# A minibinder interface on an Actinomadura anti-sigma factor antagonist

The surface that this minibinder covers on the anti-sigma factor antagonist from Actinomadura is formed mainly by helices, with a few residues from adjoining loops. It presents aliphatic side chains interspersed with polar and charged ones. Every structure and every judgment of binding described here comes from computation, not from experiment.

Target sequence: MSHRHLPGGVTVVSVAGEVDLRTADRLHAYLQQARRSPAEHLVLDLTDTPLLDSTGLQVLVNAHLYATAHGATIRVAALAPMVQRVFAITRLDAHIGVHPTVEDALLAALTGRRPGGGSDDGNGLGGNTAHGESA

Starting binder, 64 residues: MSKEELIEDFKRKMKKLLEENDPDPEEFDEFIEDFKGFSKEQLKKQLNNYYKIFKFVFAFLKSQ

Predicted complex (target, then binder):
């Protein structure tokens, strides 16, 4: 795992590999130390995270609760497609911002956008022709 | 159990959670479609993983 600090009170954490029972505690500890202060916005880059299980989700939700308690947000970028569907099905994406790219997540964090804003409208891969493809 | 039976068992287990939490039904149907590309071994592992995820997330959201 690695991180970088950006102007505007944002920290990007790049997660590598699976987040499950074996790795969740390490991710939790890393998020606690990576922020410069409790009021820092987090963006998690999940480009290289093909698996996120219930223990990984608990880490994300706990990070969200911590951020909210300090007037900050957590956002995730490049969620695995199956996990992104879980966020949409449950509407967890109204609480934790979901974005196609780190750049989109950074823009949302720096502009103070609430989760579920224009990032869903961005569609990541575009508002494509999925409606015409399948029955 | 066949792949189809594993998926149907998962849908049965999810039925109560979905009814109690008013999810987007179209998104759930698409989620189920994504499993068709999985091997039987992956389904056995991943279906249980996602059941636990949904239980946790719905419980959290109810507490909000």
């Amino acid at each position: 795992m690695s991180h970088r600090h950006l102007p505007g009170g944002v920290t990007v954490v790049s997660v590598a590999g699976e987040v499950d029972l074996r790795t969740a505690d390490r991710l939790h500890a890393y998020l606690q130390q990576a922020r410069r202060s409790p009021a820092e916005h987090l963006v998690l880059d999940l480009t290289d995270t093909p698996l996120l299980d219930s223990t990984g989700l608990q880490v994300l939700v706990n990070a969200h609760l911590y951020a909210t308690a300090h007037g900050a947000t957590i956002r995730v970028a490049a969620l695995a497609p199956m996990v992104q569907r879980v966020f949409a099905i449950t509407r967890l994406d109204a609480h934790i911002g979901v974005h196609p790219t780190v750049e989109d997540a950074l823009l949302a964090a720096l502009t103070g956008r609430r989760p579920g804003g224009g990032s869903d409208d961005g569609n990541g891969l575009g508002g494509n022709t999925a409606h015409g493809e399948s029955a | 159990m066949s792949k189809e039976e594993l998926i149907e068992d998962f849908k049965r287990k999810m039925k109560k959670l979905l009814e109690e939490n008013d999810p987007d039904p179209e998104e759930f149907d698409e989620f189920i479609e994504d499993f068709k590309g999985f091997s039987k071994e992956q389904l056995k592992k991943q279906l249980n993983n996602y059941y636990k995820i949904f239980k946790f997330v719905f419980a959290f959201l109810k507490s909000q």

The binder's second helix lies against target Met82, Arg85, Val86, Ala88 and Ile89, and the loop before it reaches target Arg91. Its third helix extends from target Asp53 and Ser54 across Leu57 and Thr90 to Val61, Leu65, Leu92 and His95. All replacements are in the binder. Each mutant is made from, and compared with, the current lead, which at first is the starting design.

## The two contact helices and the adjoining loop

The first mutant combines D34F and Y50I, and it ranks far lower than the starting design. In the second helix, binder Asp34 forms a salt bridge with target Arg85, whereas phenylalanine keeps only the contact with target Met82. In the third helix, Ile50 still meets target Met82 and Val86, as the tyrosine does, but binder Phe28 and Phe31 lose their respective contacts with target Ile89 and Val86. Either replacement could be responsible.

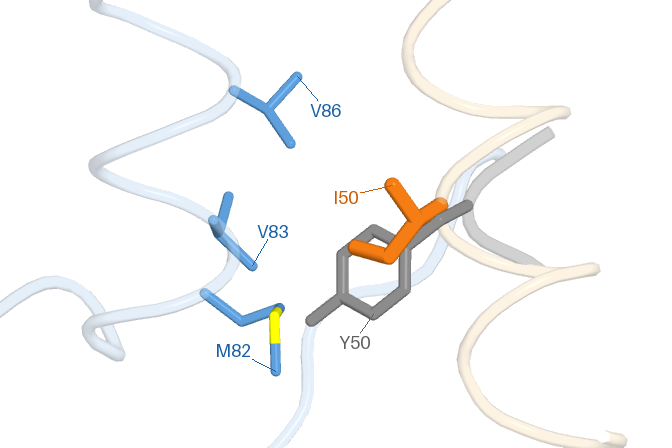
Y50I beside target Met82, Val83 and Val86, with the old side chain in gray, the new one in orange and the target's residues in blue. Throughout, dashed lines are the polar contacts of just the one model drawn; a bond that most other predictions lack is treated as absent in the text.

With E27K and F60L, the modelled interface deteriorates sharply. Binder Glu27, in the second helix, pairs with target Arg85 and rests against Ala88 and Ile89; lysine merely grazes Ile89 and brings a like charge toward the arginine. Near the end of the third helix, Phe60 spans target Val61, Leu65 and Leu92, of which the smaller leucine reaches only Val61. Repulsion and reduced hydrophobic coverage may both contribute.

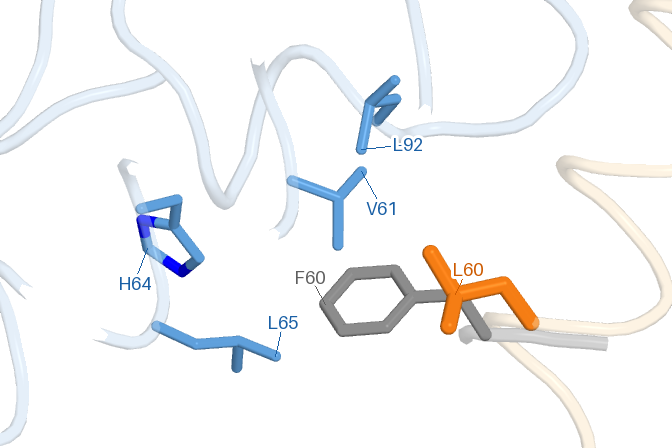
F60L with target Val61, His64, Leu65 and Leu92.

The pair D22G and F56W is disfavored by the calculation. Glycine in the binder's loop loses the backbone hydrogen bond that Asp22 makes to target Arg91, and may make the loop more flexible. In the third helix, Trp56 retains target Gln58 and Val61 but, despite its larger ring, no longer reaches Leu57.

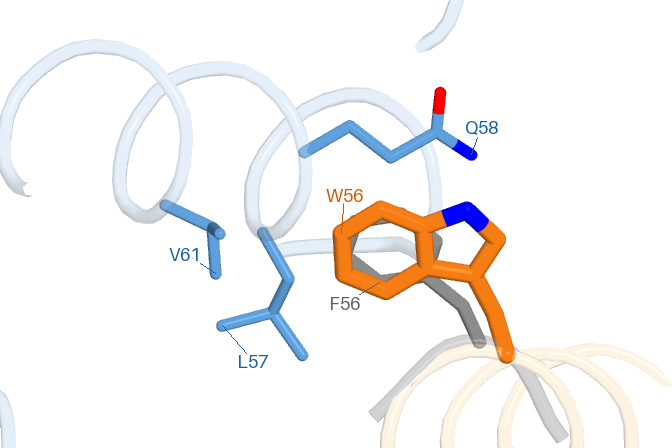
F56W with target Leu57, Gln58 and Val61.

E30D together with Y50Q reduces predicted binding. The shorter acid at binder position 30, in the second helix, preserves the salt bridge to target Arg85 but no longer lies against that side chain. Binder Gln50 only brushes target Met82 and Val86. A polar amide is probably a poor substitute for an aromatic ring on these nonpolar residues, although the pairing leaves its share uncertain.

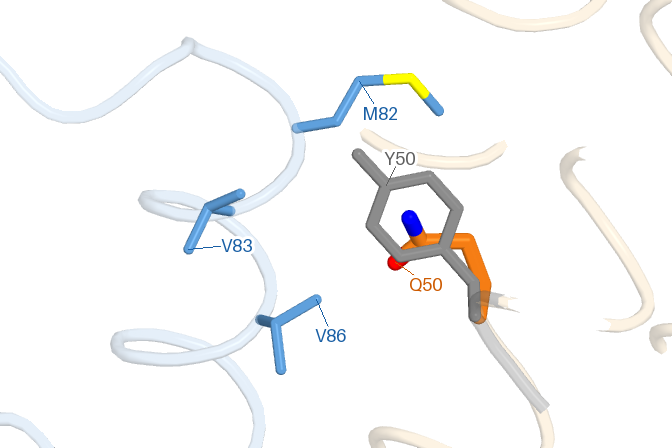
Y50Q with target Met82, Val83 and Val86.

A mutant carrying D24W and F35V also ranks lower. Binder Asp24 sits in the loop at the margin of target Ile89 and Arg91, and tryptophan finds no lasting contact there. Valine in the second helix largely withdraws from target Met82, which binder Phe35 covers. Binder Pro23 and Phe31 lose contacts as well, suggesting a wider loosening of this side of the interface.

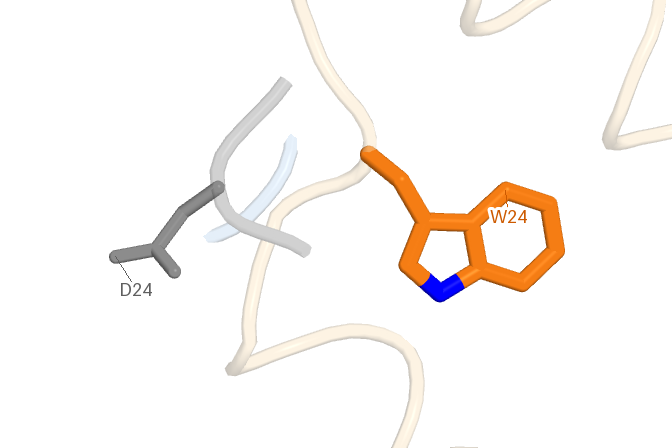
D24W, with the old binder laid onto the new pose and no target residue near enough to be drawn.

E27D and F60Y are together predicted to impair binding. Binder Asp27, a methylene shorter than glutamate, loses the salt bridge to target Arg85 and scarcely reaches Ala88 and Ile89. Binder Tyr60 keeps target Val61 and Leu65 but gives up Leu92, perhaps because its hydroxyl is awkward to accommodate among aliphatic side chains.

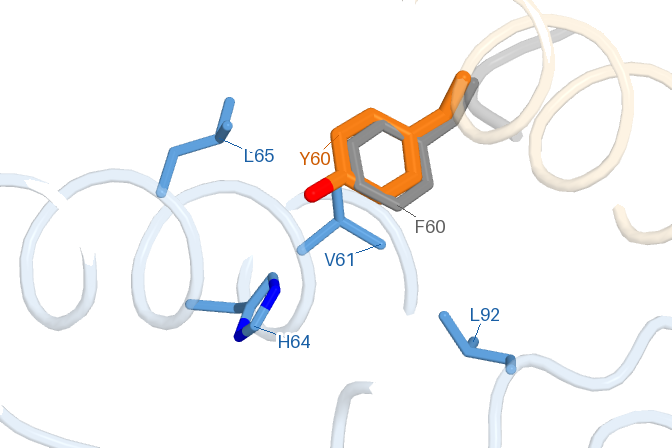
F60Y with target Val61, His64, Leu65 and Leu92.

## The aromatic residues over target Val86

When Y50K is combined with F54H, predicted binding is greatly reduced. In the current lead, still the starting design, Tyr50 covers target Met82 and Val86, while Phe54, a helical turn away, covers target Val86, Ile89 and Thr90. The calculation cannot place the mutant reliably, so its contacts are unknown. Putting charged and polar groups against this largely nonpolar patch is a plausible cause.

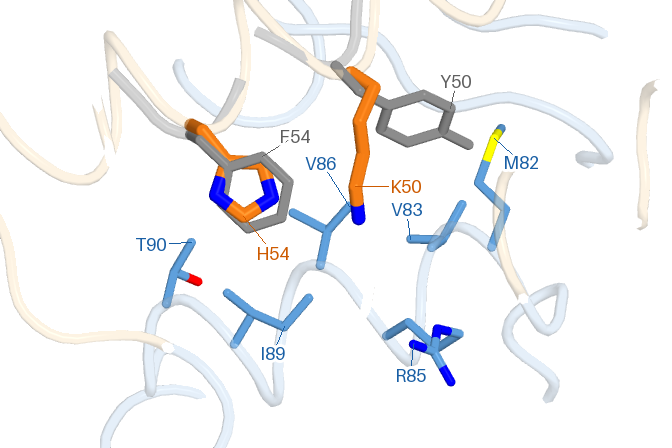
F54H and Y50K with target Met82, Val83, Arg85, Val86, Ile89 and Thr90.

Y50A on its own ranks lower than the current lead. Alanine makes no consistent contact with the target, and the binder's second helix loses some packing against target Arg85, Ala88 and Ile89. A new contact between binder Ile53 and target Leu57 does not compensate. This isolates a contribution from the tyrosine, probably through its broad ring, which the isoleucine, glutamine and lysine variants also lack.

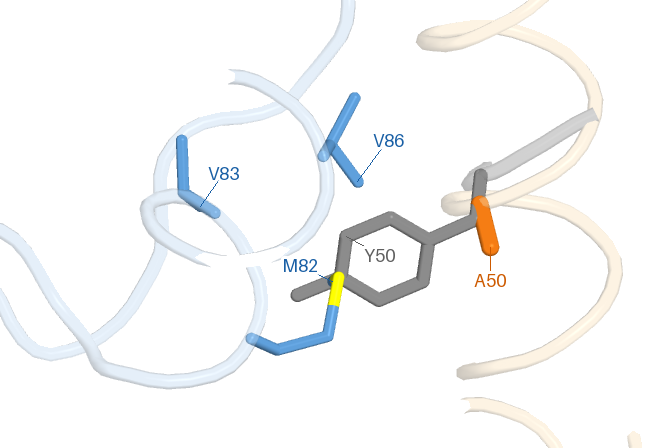
Y50A with target Met82, Val83 and Val86.

The single replacement F54G is strongly disfavored by the calculation. This position loses its contacts with target Val86, Ile89 and Thr90, and the binder shifts, bringing its Met14 against target Ile89 and its Asn49 against target Ser54. The phenyl ring thus appears to hold the binder in register, although glycine may also destabilize the helix.

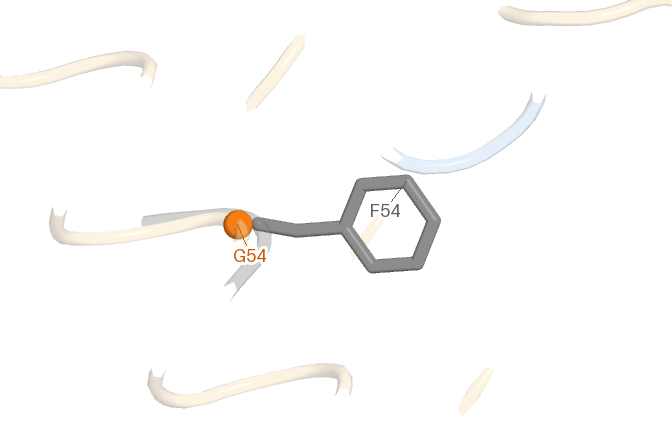
F54G, with the old binder superimposed on the new pose and no target residue close enough to be drawn.

## The borders at target Arg85 and Gln58

The double replacement E27A and E30A leaves predicted binding essentially unchanged. Both binder positions give up their salt bridges to target Arg85, although Ala27 still touches target Ile89. These bridges therefore seem dispensable, possibly because they are exposed to solvent and binder Asp34 remains available to the arginine. By inference, losing the Glu27 bridge is not enough to explain the earlier mutants containing E27K or E27D. The alanines are not carried forward.

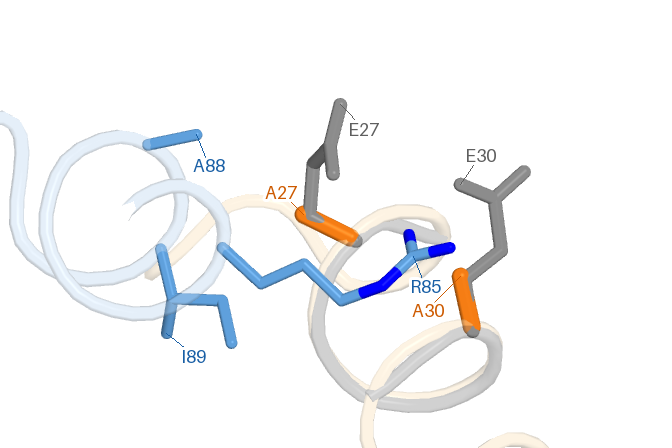
E27A and E30A with target Arg85, Ala88 and Ile89.

K52Y with F56I, both in the third helix, ranks about level with the current lead and is not retained. Binder position 52 only skims target Ser54 with either side chain. Binder Ile56 keeps target Gln58 and exchanges Leu57 and Val61 for Ser54. Gains elsewhere, including a backbone hydrogen bond between binder Asp24 and target Ile89, may offset the missing ring.

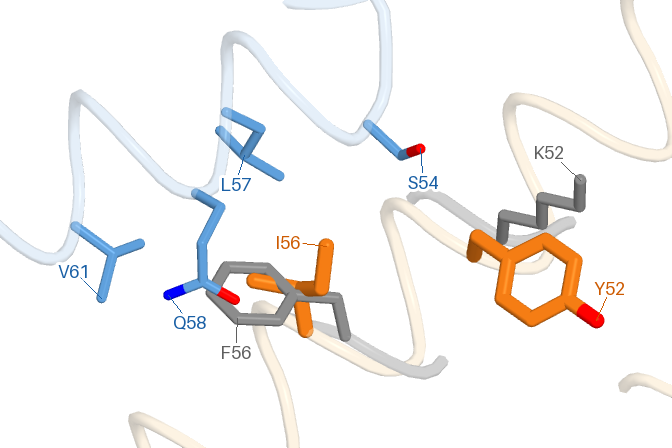
F56I and K52Y with target Ser54, Leu57, Gln58 and Val61.

## The surface from target Leu52 to Leu65

With D24N and I53M, the modelled interface improves, and this mutant becomes the current lead. In the third helix, Ile53 touches only target Asp53 and Ser54; the longer, unbranched methionine keeps these and extends to target Leu52, Leu57, Val83 and Val86. In the loop, binder Asn24 turns a marginal contact into a hydrogen bond between its backbone and that of target Ile89. Some packing is lost, including binder Tyr50 with target Val86 and binder Phe56 with target Leu57. Better filling of a hydrophobic recess is an attractive explanation, but neither replacement is tested alone.

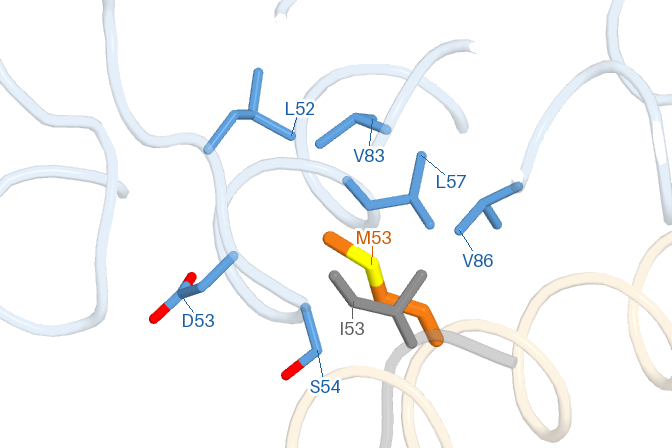
I53M with target Leu52, Asp53, Ser54, Leu57, Val83 and Val86.

Introducing E27R and M53K into this lead is predicted to impair binding severely. Binder Lys53 forms a hydrogen bond to the backbone of target Leu52 and retains Asp53, Ser54 and Leu57, but loses Val83 and Val86. Although lysine resembles methionine in reach and flexibility, its charged tip is costly to bury. Binder Arg27 keeps only target Ala88 and substitutes a like charge for the partner of target Arg85, so both changes may be unfavorable.

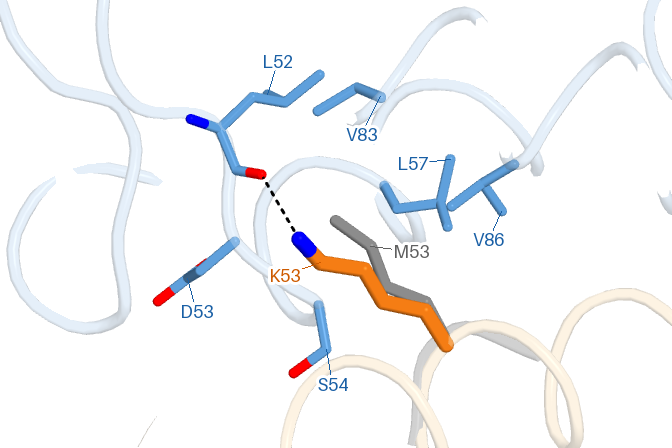
M53K with target Leu52, Asp53, Ser54, Leu57, Val83 and Val86.

The mutant bearing E30D and F60L ranks lower. Binder Asp30 here loses the salt bridge to target Arg85. Binder Leu60 again reaches only target Val61, whereas phenylalanine in the current lead also meets His64, Leu65 and Leu92. Contacts of binder Met53 with target Val83 and binder Leu61 with target Thr90 disappear too. Since position 30 tolerates alanine in an earlier pair, the missing ring is the likelier cause.

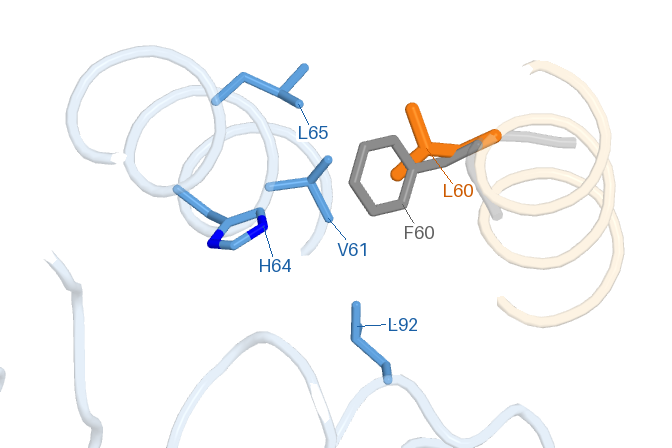
F60L beside target Val61, His64, Leu65 and Leu92.

## Around target Met82, Ile89 and His95

F35W makes no appreciable difference to predicted binding and is not kept. Tryptophan rests on target Met82 just as phenylalanine does. Elsewhere, binder Asn49 gains a hydrogen bond to target Ser54, and target Val86 regains binder Tyr50 while losing binder Phe31. The site seems to accept a larger aromatic group without benefiting from it.

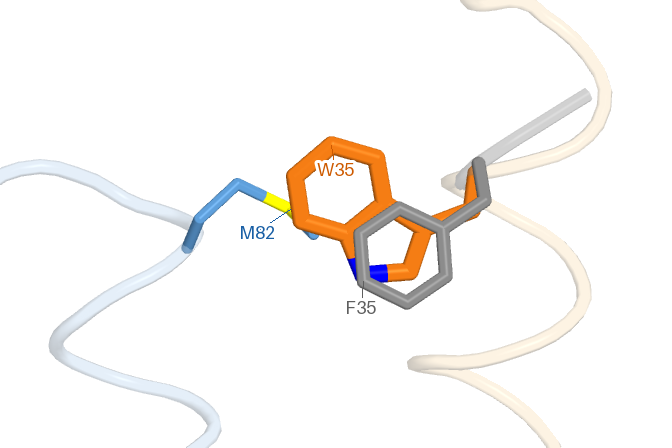
F35W with target Met82.

F28Y is favored by the calculation and joins D24N and I53M in the current lead. This second-helix residue lies against target Ile89 both before and after the replacement. The gain belongs to the added hydroxyl, since nothing else is altered, but the contacts do not explain it.

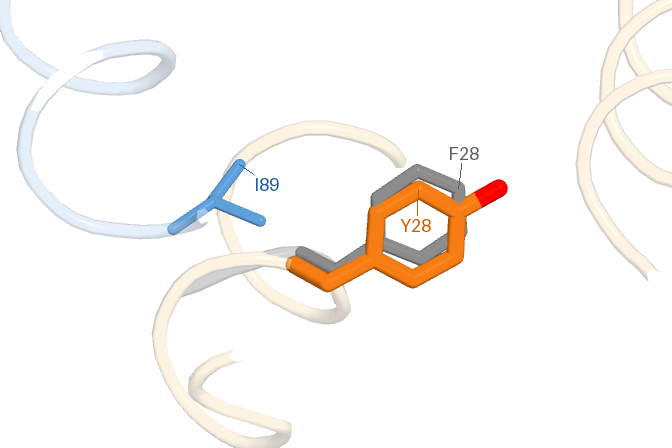
F28Y with target Ile89.

With Q64M at the binder's C terminus, predicted binding is about the same, and the glutamine stays. Binder Gln64 makes only glancing contact with target Leu65, whereas methionine settles against target His95. A chain end may be too mobile for such a contact to add much.

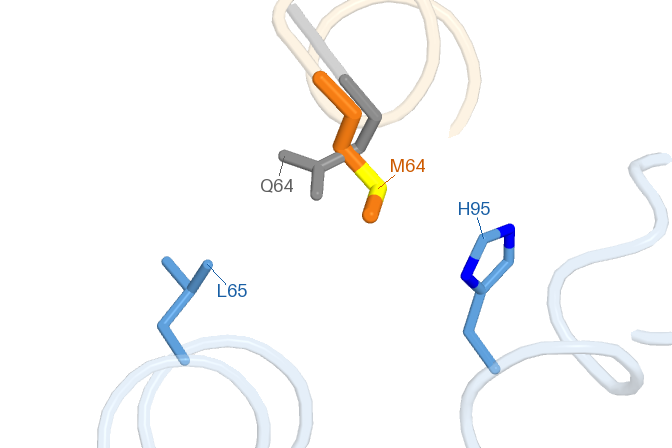
Q64M with target Leu65 and His95.

N24H ranks alongside the current lead and does not displace it. Like asparagine, binder His24 lies against target Ile89 and forms the hydrogen bond between backbones, and it additionally touches target Arg91. That bond uses no side-chain atoms, which may explain why either residue serves, although the earlier tryptophan mutant suggests limits to this tolerance.

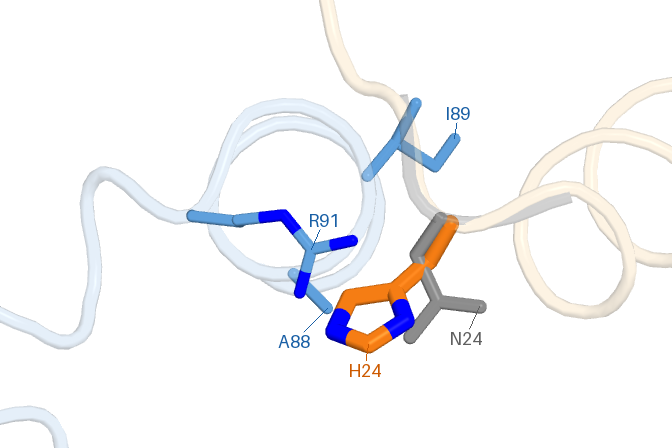
N24H with target Ala88, Ile89 and Arg91.

## The interface as a whole

The best design carries D24N, F28Y and I53M. It ranks far higher than the starting binder, and its interface is predicted with confidence.

Final binder sequence: MSKEELIEDFKRKMKKLLEENDPNPEEYDEFIEDFKGFSKEQLKKQLNNYYKMFKFVFAFLKSQ

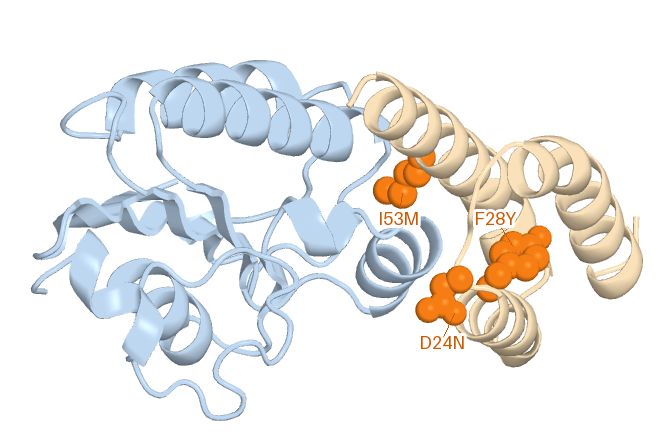
The whole final complex, with the target in pale blue, the binder in pale orange and the side chains that differ from the start as orange spheres.

The predictions favor a binder whose third helix covers the target's nonpolar surface with large hydrophobic side chains. The most direct evidence supports binder Phe54, over target Val86, Ile89 and Thr90, and binder Tyr50, beside target Met82. Paired replacements also point to a flexible, uncharged methionine at binder position 53, reaching toward target Leu52 and Val83, and to phenylalanine at position 60, spanning target Val61, Leu65 and Leu92.

On the second helix, the calculation prefers tyrosine to phenylalanine at position 28, against target Ile89, and accepts phenylalanine or tryptophan at 35. In the loop, asparagine or histidine at 24 supports the backbone hydrogen bond to target Ile89. Binder Phe31, Val57 and Leu61 also contribute contacts, but their preferences are untested. Around target Arg85, binder Glu27 and Glu30 can both become alanine with Asp34 present, while binder positions 52, 56 and 64 accept some change without predicted gain.

The predictions argue against removing the rings at binder positions 50 and 54. Less certainly, because the evidence comes from double mutants, they also disfavor a positive charge at 27 or 53, glycine at 22, tryptophan at 24, phenylalanine in place of the acid at 34, valine at 35, and leucine or tyrosine at 60.